# Nanobody substitutions against muconolactone delta-isomerase

The target is muconolactone delta-isomerase from Streptomyces.

Target sequence: MLSDPDESVSGMETAPTPDSGGEEHAVIAHFRLAGEGLGDADQRKLVYEAQRAMAAVTEEANVGEVDGNEFGGGKAVVYAYGPDADALFKVIEPILRGLPFRPAHVVLRRGDDASRVDL

Starting nanobody, numbered sequentially: QVQLVESGGGLVQAGGSLRLSCAASGFPVRNYNMYWYRQAPGKEREWVAAIYFFDNGPEYADSVKGRFTISRDNAKNTVYLQMNSLKPEDTAVYYCYVRERGGYWGQGTQVTVSA

Modelled complex:
Amino acid sequence: MLSDPDESVSGMETAPTPDSGGEEHAVIAHFRLAGEGLGDADQRKLVYEAQRAMAAVTEEANVGEVDGNEFGGGKAVVYAYGPDADALFKVIEPILRGLPFRPAHVVLRRGDDASRVDL
Amino acid sequence: QVQLVESGGGLVQAGGSLRLSCAASGFPVRNYNMYWYRQAPGKEREWVAAIYFFDNGPEYADSVKGRFTISRDNAKNTVYLQMNSLKPEDTAVYYCYVRERGGYWGQGTQVTVSA
């Protein structure tokens, strides 16, 4: 982590109570950035803008919430959670596919079951 | 409740090796992206390594690539950081971290590398 915790890529604004883990679904999007490390400012800005757009659509559709992101090793990873990963992914998929970073994939975690969708 | 407990830190000479452990409870490590961070005195906490859930290879900071290896043991619910060819600039408190609903940190374990 390179910056002030207030601007951390971890997205620590609203920490929830610890959850039960395996009952909640997750949609975890992985993007390979050009170059190494944390990406450049323009790349990070695109990810943050997509995150904001995803947060808006997930809240409006009541399918979950976007939790945050991690940057490192030339990757950006975006985390979202909800009761149904398929419903959540359907809502945010157009935004994820609009990001220009490749290769990219999404992991849908449904408890112990998981699947991968290449973008 | 999520808990992460690091161990395995200590004093070691440059060129030496250490293996850090992060014992997790409250969630199965096999299903989550797990991270190591470190913080040297007077510096900001920095990302070191990540091991990803579901068929993603691990990633490393450039400063440790080729020397450090992150791994997990699902039966022991533990994540490891094998640190080889240690350098004085690796001196730091090492933290285990899981990204789940805003993230959870361990208490850290001190690694001191003498010249």
């Amino acid at each position: 982590m390179l910056s002030d915790p207030d601007e951390s890529v971890s997205g620590m604004e609203t920490a929830p109570t610890p959850d039960s883990g395996g009952e909640e679904h997750a949609v975890i999007a992985h993007f390979r950035l050009a170059g190494e490390g944390l990406g450049d400012a323009d790349q990070r800005k695109l990810v943050y803008e997509a995150q904001r757009a995803m947060a808006a659509v997930t809240e409006e559709a009541n399918v979950g919430e976007v939790d945050g992101n991690e940057f490192g090793g030339g990757k950006a990873v975006v985390y979202a959670y909800g009761p149904d990963a398929d419903a959540l992914f359907k809502v945010i998929e157009p935004i994820l596919r609009g990001l220009p970073f490749r290769p990219a994939h999404v992991v849908l975690r449904r408890g112990d079951d998981a699947s991968r969708v290449d973008l | 409740q999520v808990q992460l407990v690091e161990s395995g830190g200590g004093l070691v000479q440059a060129g030496g090796s250490l293996r850090l452990s992060c014992a997790a409870s409250g969630f199965p490590v096999r299903n989550y992206n797990m991270y190591w961070y470190r913080q040297a005195p007077g510096k900001e906490r920095e990302w070191v390594a990540a091991i990803y859930f579901f068929d993603n290879g691990p990633e490393y900071a450039d400063s440790v690539k080729g020397r450090f290896t992150i791994s997990r043991d699902n039966a022991k619910n533990t994540v490891y950081l094998q640190m080889n060819s240690l350098k004085p600039e690796d001196t730091a408190v090492y933290y285990c971290y899981v990204r789940e609903r805003g993230g959870y940190w361990g208490q850290g374990t001190q690694v001191t590398v003498s010249a």

All structures and binding effects here are computed rather than measured.

## Variant 1: R30K, N33T, F54V, G102H

In the starting binder, R30 grazes target D112, N33 hydrogen-bonds to target Y79, F54 rests against target V107 and A114 through R116, and the G102 backbone bonds to target D67. The variant is predicted to lose much of its affinity. No reliable pose emerges to show which substitution is responsible, and the starting design remains the parent sequence.

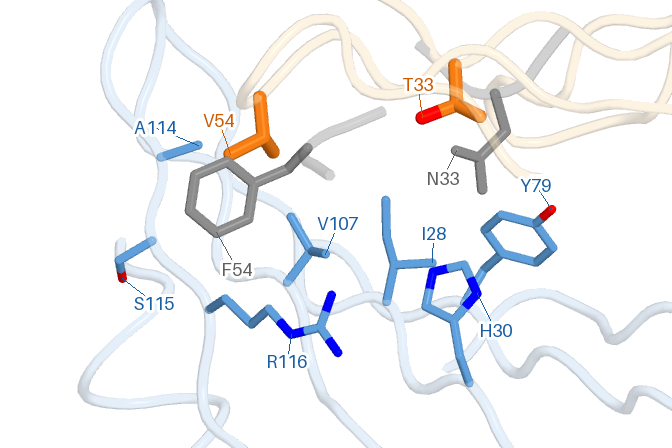
F54V and N33T near target Y79, V107 and R116, with old side chains gray, new ones orange and target residues blue. Each close-up shows one of several predicted models, with close polar atoms joined by dashes; the text counts only contacts that most of the models share.

## Variant 2: N56G

Binder N56, in CDR2, hydrogen-bonds to target H105. The computed call on glycine is neutral, and it is not kept. In a shifted pose, the G56 backbone bonds to target K75 and binder Y52 reaches target V77, which may offset the lost bond.

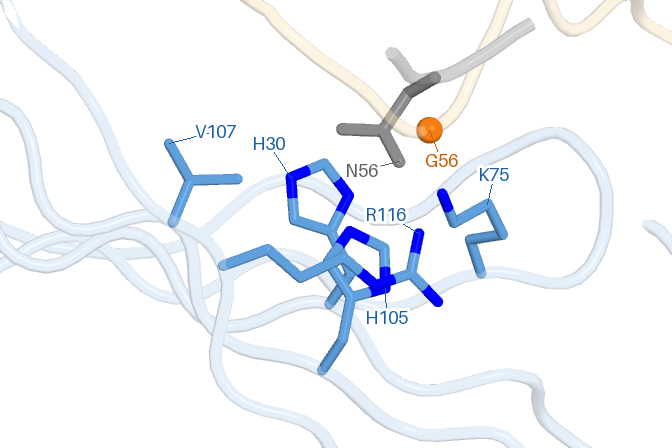
N56G near target K75 and H105.

## Variant 3: G103R

Binder G103, in CDR3, has no stable target contact. Compared with the parent sequence, G103R produces tighter predicted binding and is carried forward. The arginine lies against target D4 and forms a salt bridge with target E7. Positive charge plausibly suits this acidic stretch, though contacts also change elsewhere in CDR3.

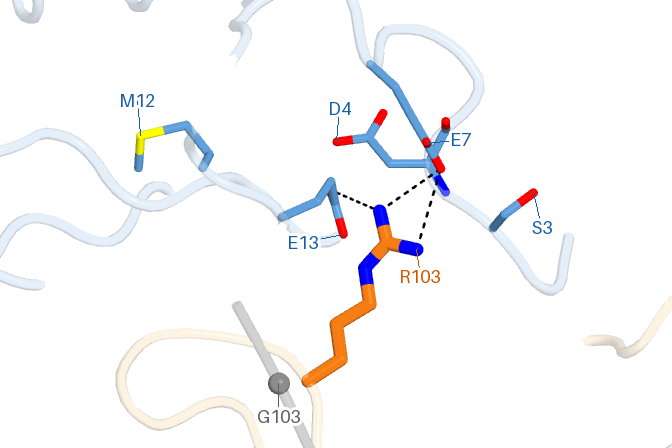
G103R near target D4 and E7.

## Variant 4: R99G

Binder R99, in CDR3, forms salt bridges with target D67 and E70 and touches target G68, N69 and Y79. The computed outcome of R99G is flat, so arginine stays. Glycine only brushes E70, but the pose moves and binder V2, F27 and Y32 meet target P18, perhaps compensating.

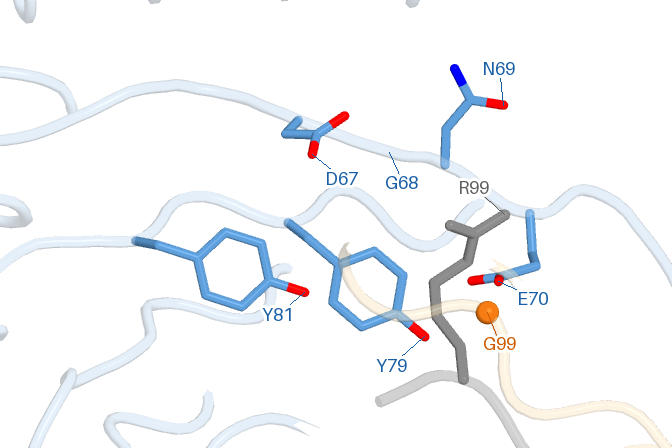
R99G near target D67, E70 and Y79.

## Variant 5: F54W

Binder F54, in CDR2, covers target V107 and A114 through R116, with backbone bonds to target H105 and R116. The F54W variant is expected to lose affinity sharply and is dropped. Tryptophan keeps the backbone bonds but loses A114 and S115, suggesting that its larger ring fits poorly along this strand.

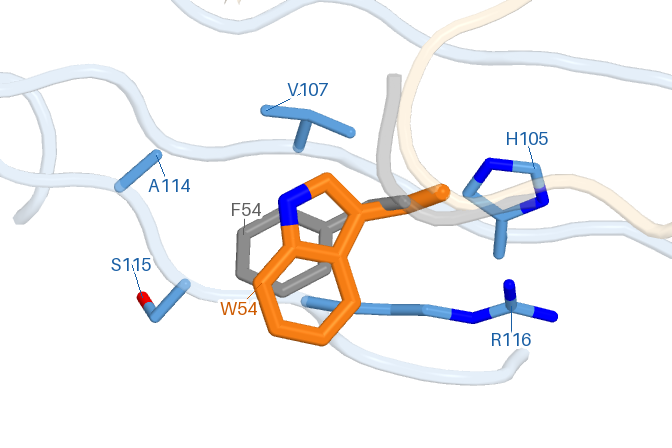
F54W near target V107, A114, S115 and R116.

## Variant 6: Y52L

Binder Y52, in CDR2, leans on target K75. The prediction for leucine is strongly unfavorable, so tyrosine stays. Leucine only skims target H30, and the pose shifts, separating binder Y35 from target E70. A shorter, branched side chain probably cannot replace the ring's broad surface.

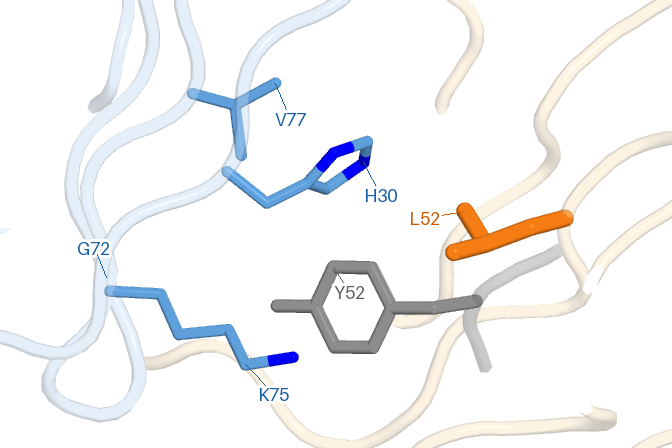
Y52L near target H30 and K75.

## Variant 7: G102D

Binder G102, in CDR3, bonds through its backbone to target D67. G102D produces far looser modelled binding and is discarded. Aspartate finds no lasting partner, while binder N33 loses its bond to target Y79 and binder E100 its salt bridge to target R109. Repulsion from D67 may contribute, as may simply adding a side chain here.

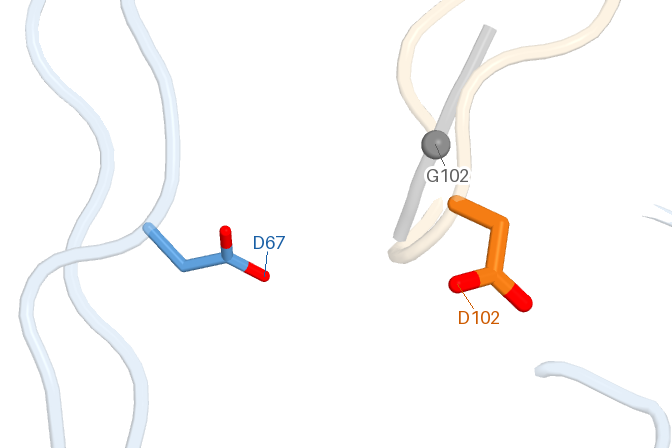
G102D near target D67.

## Variant 8: F54I

Isoleucine replaces the binder ring that spans target V107 and A114 through R116. The computed outcome is negative for binding, and F54 stays. Only the V107 contact survives, and the backbone bonds disappear. Hydrophobicity alone seems insufficient without the ring's flat shape.

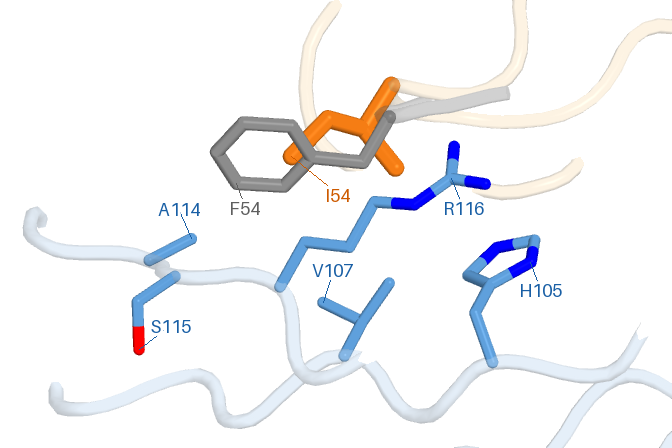
F54I near target H105, V107 and R116.

## Variant 9: R101Q

Binder R101, in CDR3, forms salt bridges with target E24 and E65 and contacts target Y81. The R101Q variant is predicted to roughly keep the affinity of the parent sequence and is not adopted. Glutamine makes no persistent contact, but a shifted pose brings binder Y52 and D55 to target H30, possibly balancing the loss.

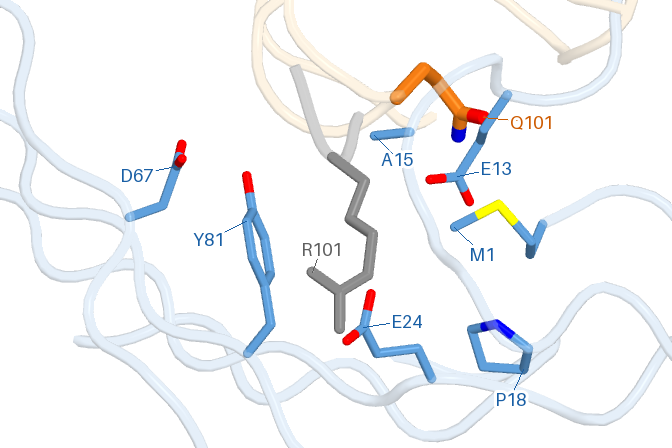
R101Q near target E24 and Y81.

## Variant 10: Y35N, Y52F, R99M, G102R

Binder Y35 contacts target E70 and Y79, Y52 touches target K75, R99 pairs with target D67 and E70, and G102 bonds to target D67. The computed call is strongly unfavorable, and the set is dropped.

F52 still meets target K75 and M99 still meets target Y79, but N35 only grazes E70 and R102 has no stable partner. The changes at 35 and 102 are plausible causes, though neither is isolated.

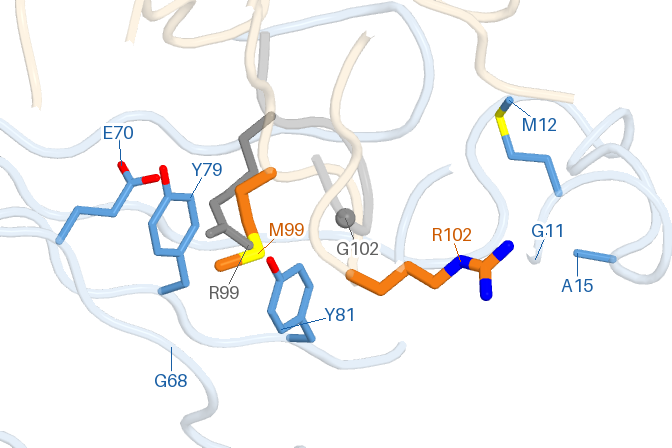
R99M and G102R near target G68, E70 and Y79.

## Variant 11: Y32H

Binder Y32, in CDR1, lies against target R109. Y32H produces tighter predicted binding and joins the parent sequence. Histidine keeps that contact and adds a hydrogen bond to R109, while binder N31 gains contacts with target R109 and G111. The smaller polar ring probably lets CDR1 settle closer.

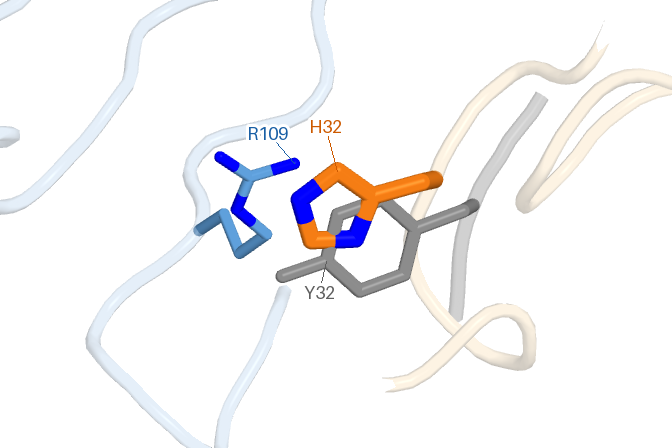
Y32H near target R109.

## Variant 12: R30S, N31L, F54Y, E100I

Binder R30 and E100 form salt bridges with target D112 and R109 respectively, N31 bonds to target R109 and G111, and F54 covers the patch around target V107. The computed outcome is flat, leaving the parent sequence unchanged.

Both salt bridges vanish, but L31 reaches target E23, Y54 covers the same patch, and binder D55 pairs with target R116. Gains and losses may cancel.

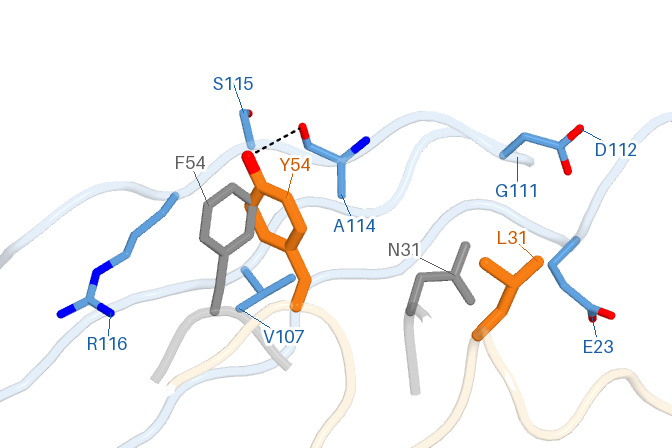
F54Y and N31L near target E23, V107 and R116.

## Variant 13: N31L

Binder N31, in CDR1, touches target R109 and bonds to the backbone of target G111. With leucine, affinity is expected to stay about level, and the variant is set aside. The backbone bond to R109 needs no particular side chain and survives, while new packing against target D112 may replace the G111 bond.

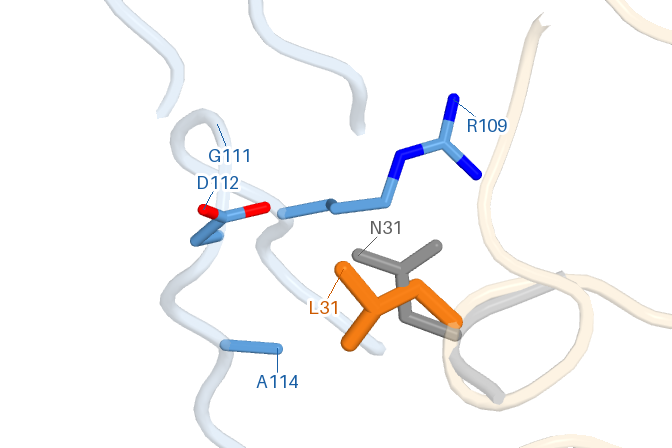
N31L near target R109, G111 and D112.

## Variant 14: G102K

Lysine replaces the binder glycine whose backbone bonds to target D67. The predicted effect is strongly unfavorable, so glycine stays. Lysine finds no steady partner, and binder N33 again loses its bond to target Y79. Since both charges fare badly, the loop probably needs glycine's small size or backbone freedom.

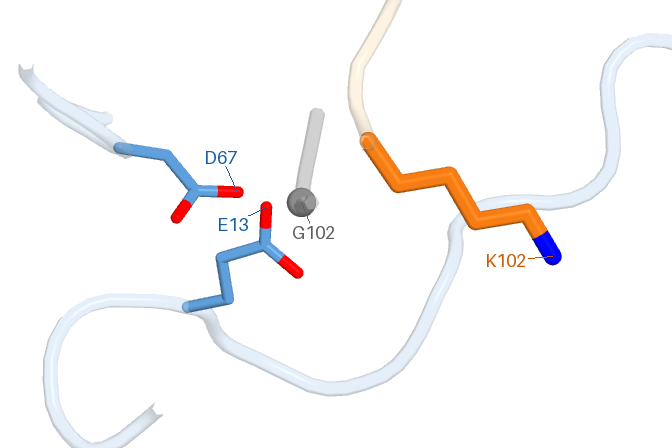
G102K near target E13 and D67.

## Variant 15: N31L, F54Y, P58T, E100P

Binder N31 bonds to target R109 and G111, F54 covers the target's V107 patch, P58 in CDR2 has no stable contact, and E100 in CDR3 pairs with target R109. Together the substitutions produce tighter modelled binding, and all are carried forward.

L31 meets target E23 and D112, Y54 retains the patch, T58 stays free, and P100 brushes target Y81. The shifted pose also brings binder P28 and H32 onto target E23. This added CDR1 contact may explain the gain, but no single substitution can be credited, and N31L alone is predicted to be neutral.

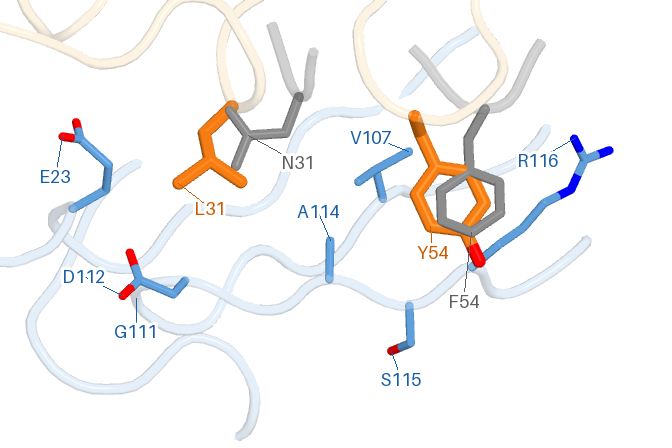
F54Y and N31L near target E23, V107 and D112.

## Variant 16: N33I, Y35W, P100I, G102V

Binder N33 and Y35 hydrogen-bond to target Y79, P100 grazes target Y81, and G102 bonds to target D67. The computed outcome is strongly negative, and the set is dropped. No dependable pose is available to explain it, though losing G102 and the polar partners of Y79 could both matter.

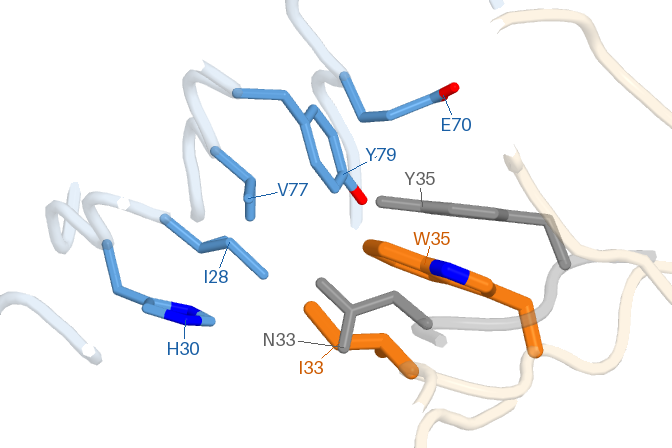
N33I and Y35W near target E70 and Y79.

## Variant 17: F27Y, Y52T, R99G, G102Q

Binder F27 skims target P18 and E23, Y52 rests on target H30, K75 and V77, and R99 and G102 both engage target D67. The variant is predicted to lose affinity heavily and is discarded. Its pose is too uncertain to interpret, but earlier single substitutions point toward positions 52 and 102.

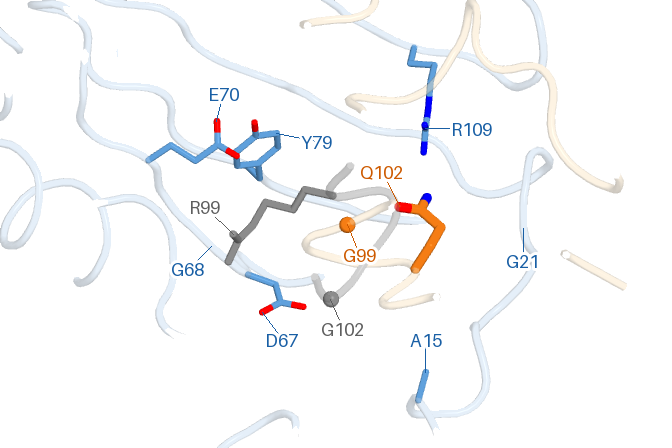
R99G and G102Q near target D67, E70 and Y79.

## Variant 18: R103K

In the current parent sequence, binder R103 no longer holds a stable target contact. The computed call on lysine is neutral, and arginine stays. Lysine also lacks a fixed partner, consistent with a role for general charge or loop shape rather than a specific salt bridge.

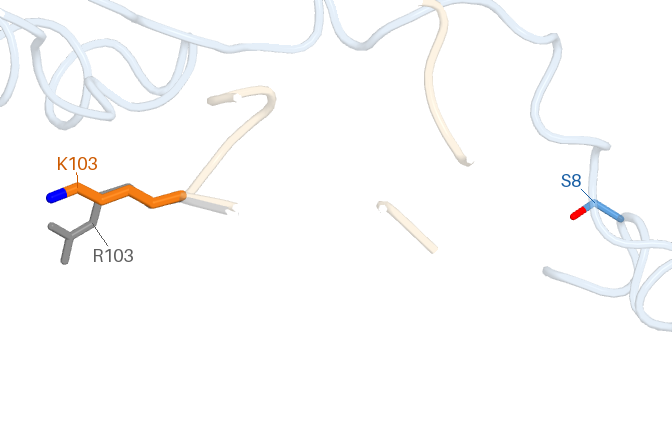
R103K near target S8.

## Final design

Variant 15 is the best overall, carrying N31L, Y32H, F54Y, P58T, E100P and G103R. It is predicted to bind far better than the starting design, with a confidently modelled interface.

Final sequence: QVQLVESGGGLVQAGGSLRLSCAASGFPVRLHNMYWYRQAPGKEREWVAAIYFYDNGTEYADSVKGRFTISRDNAKNTVYLQMNSLKPEDTAVYYCYVRPRGRYWGQGTQVTVSA

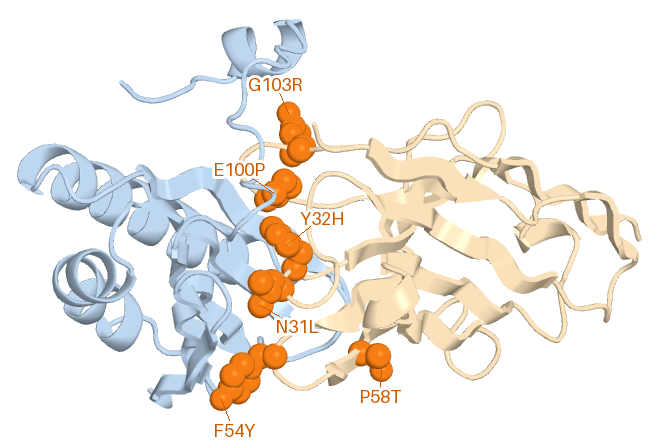
The final complex, with the target pale blue, the binder pale orange and side chains that differ from the start as orange spheres.

## What the target wants from a binder

The predictions favor aromatic CDR2 side chains against the target's strands: tyrosine at binder 52 over target H30, K75 and V77, and phenylalanine or tyrosine at binder 54 over target V107 and A114 through R116. In CDR1 they favor histidine at 32, bonding to target R109 and E23. Binder N33, Y35, Y37 and Y97 supply hydrogen bonds to target Y79 or E70, though none is tested alone.

In CDR3 the predictions favor glycine at 102 and a basic residue at 103. Binder R99 and R101 pair with the target's acidic side chains, yet either can be replaced at little predicted cost as the pose adjusts. The substitutions to avoid are any side chain at 102, leucine at 52, and isoleucine or tryptophan at 54.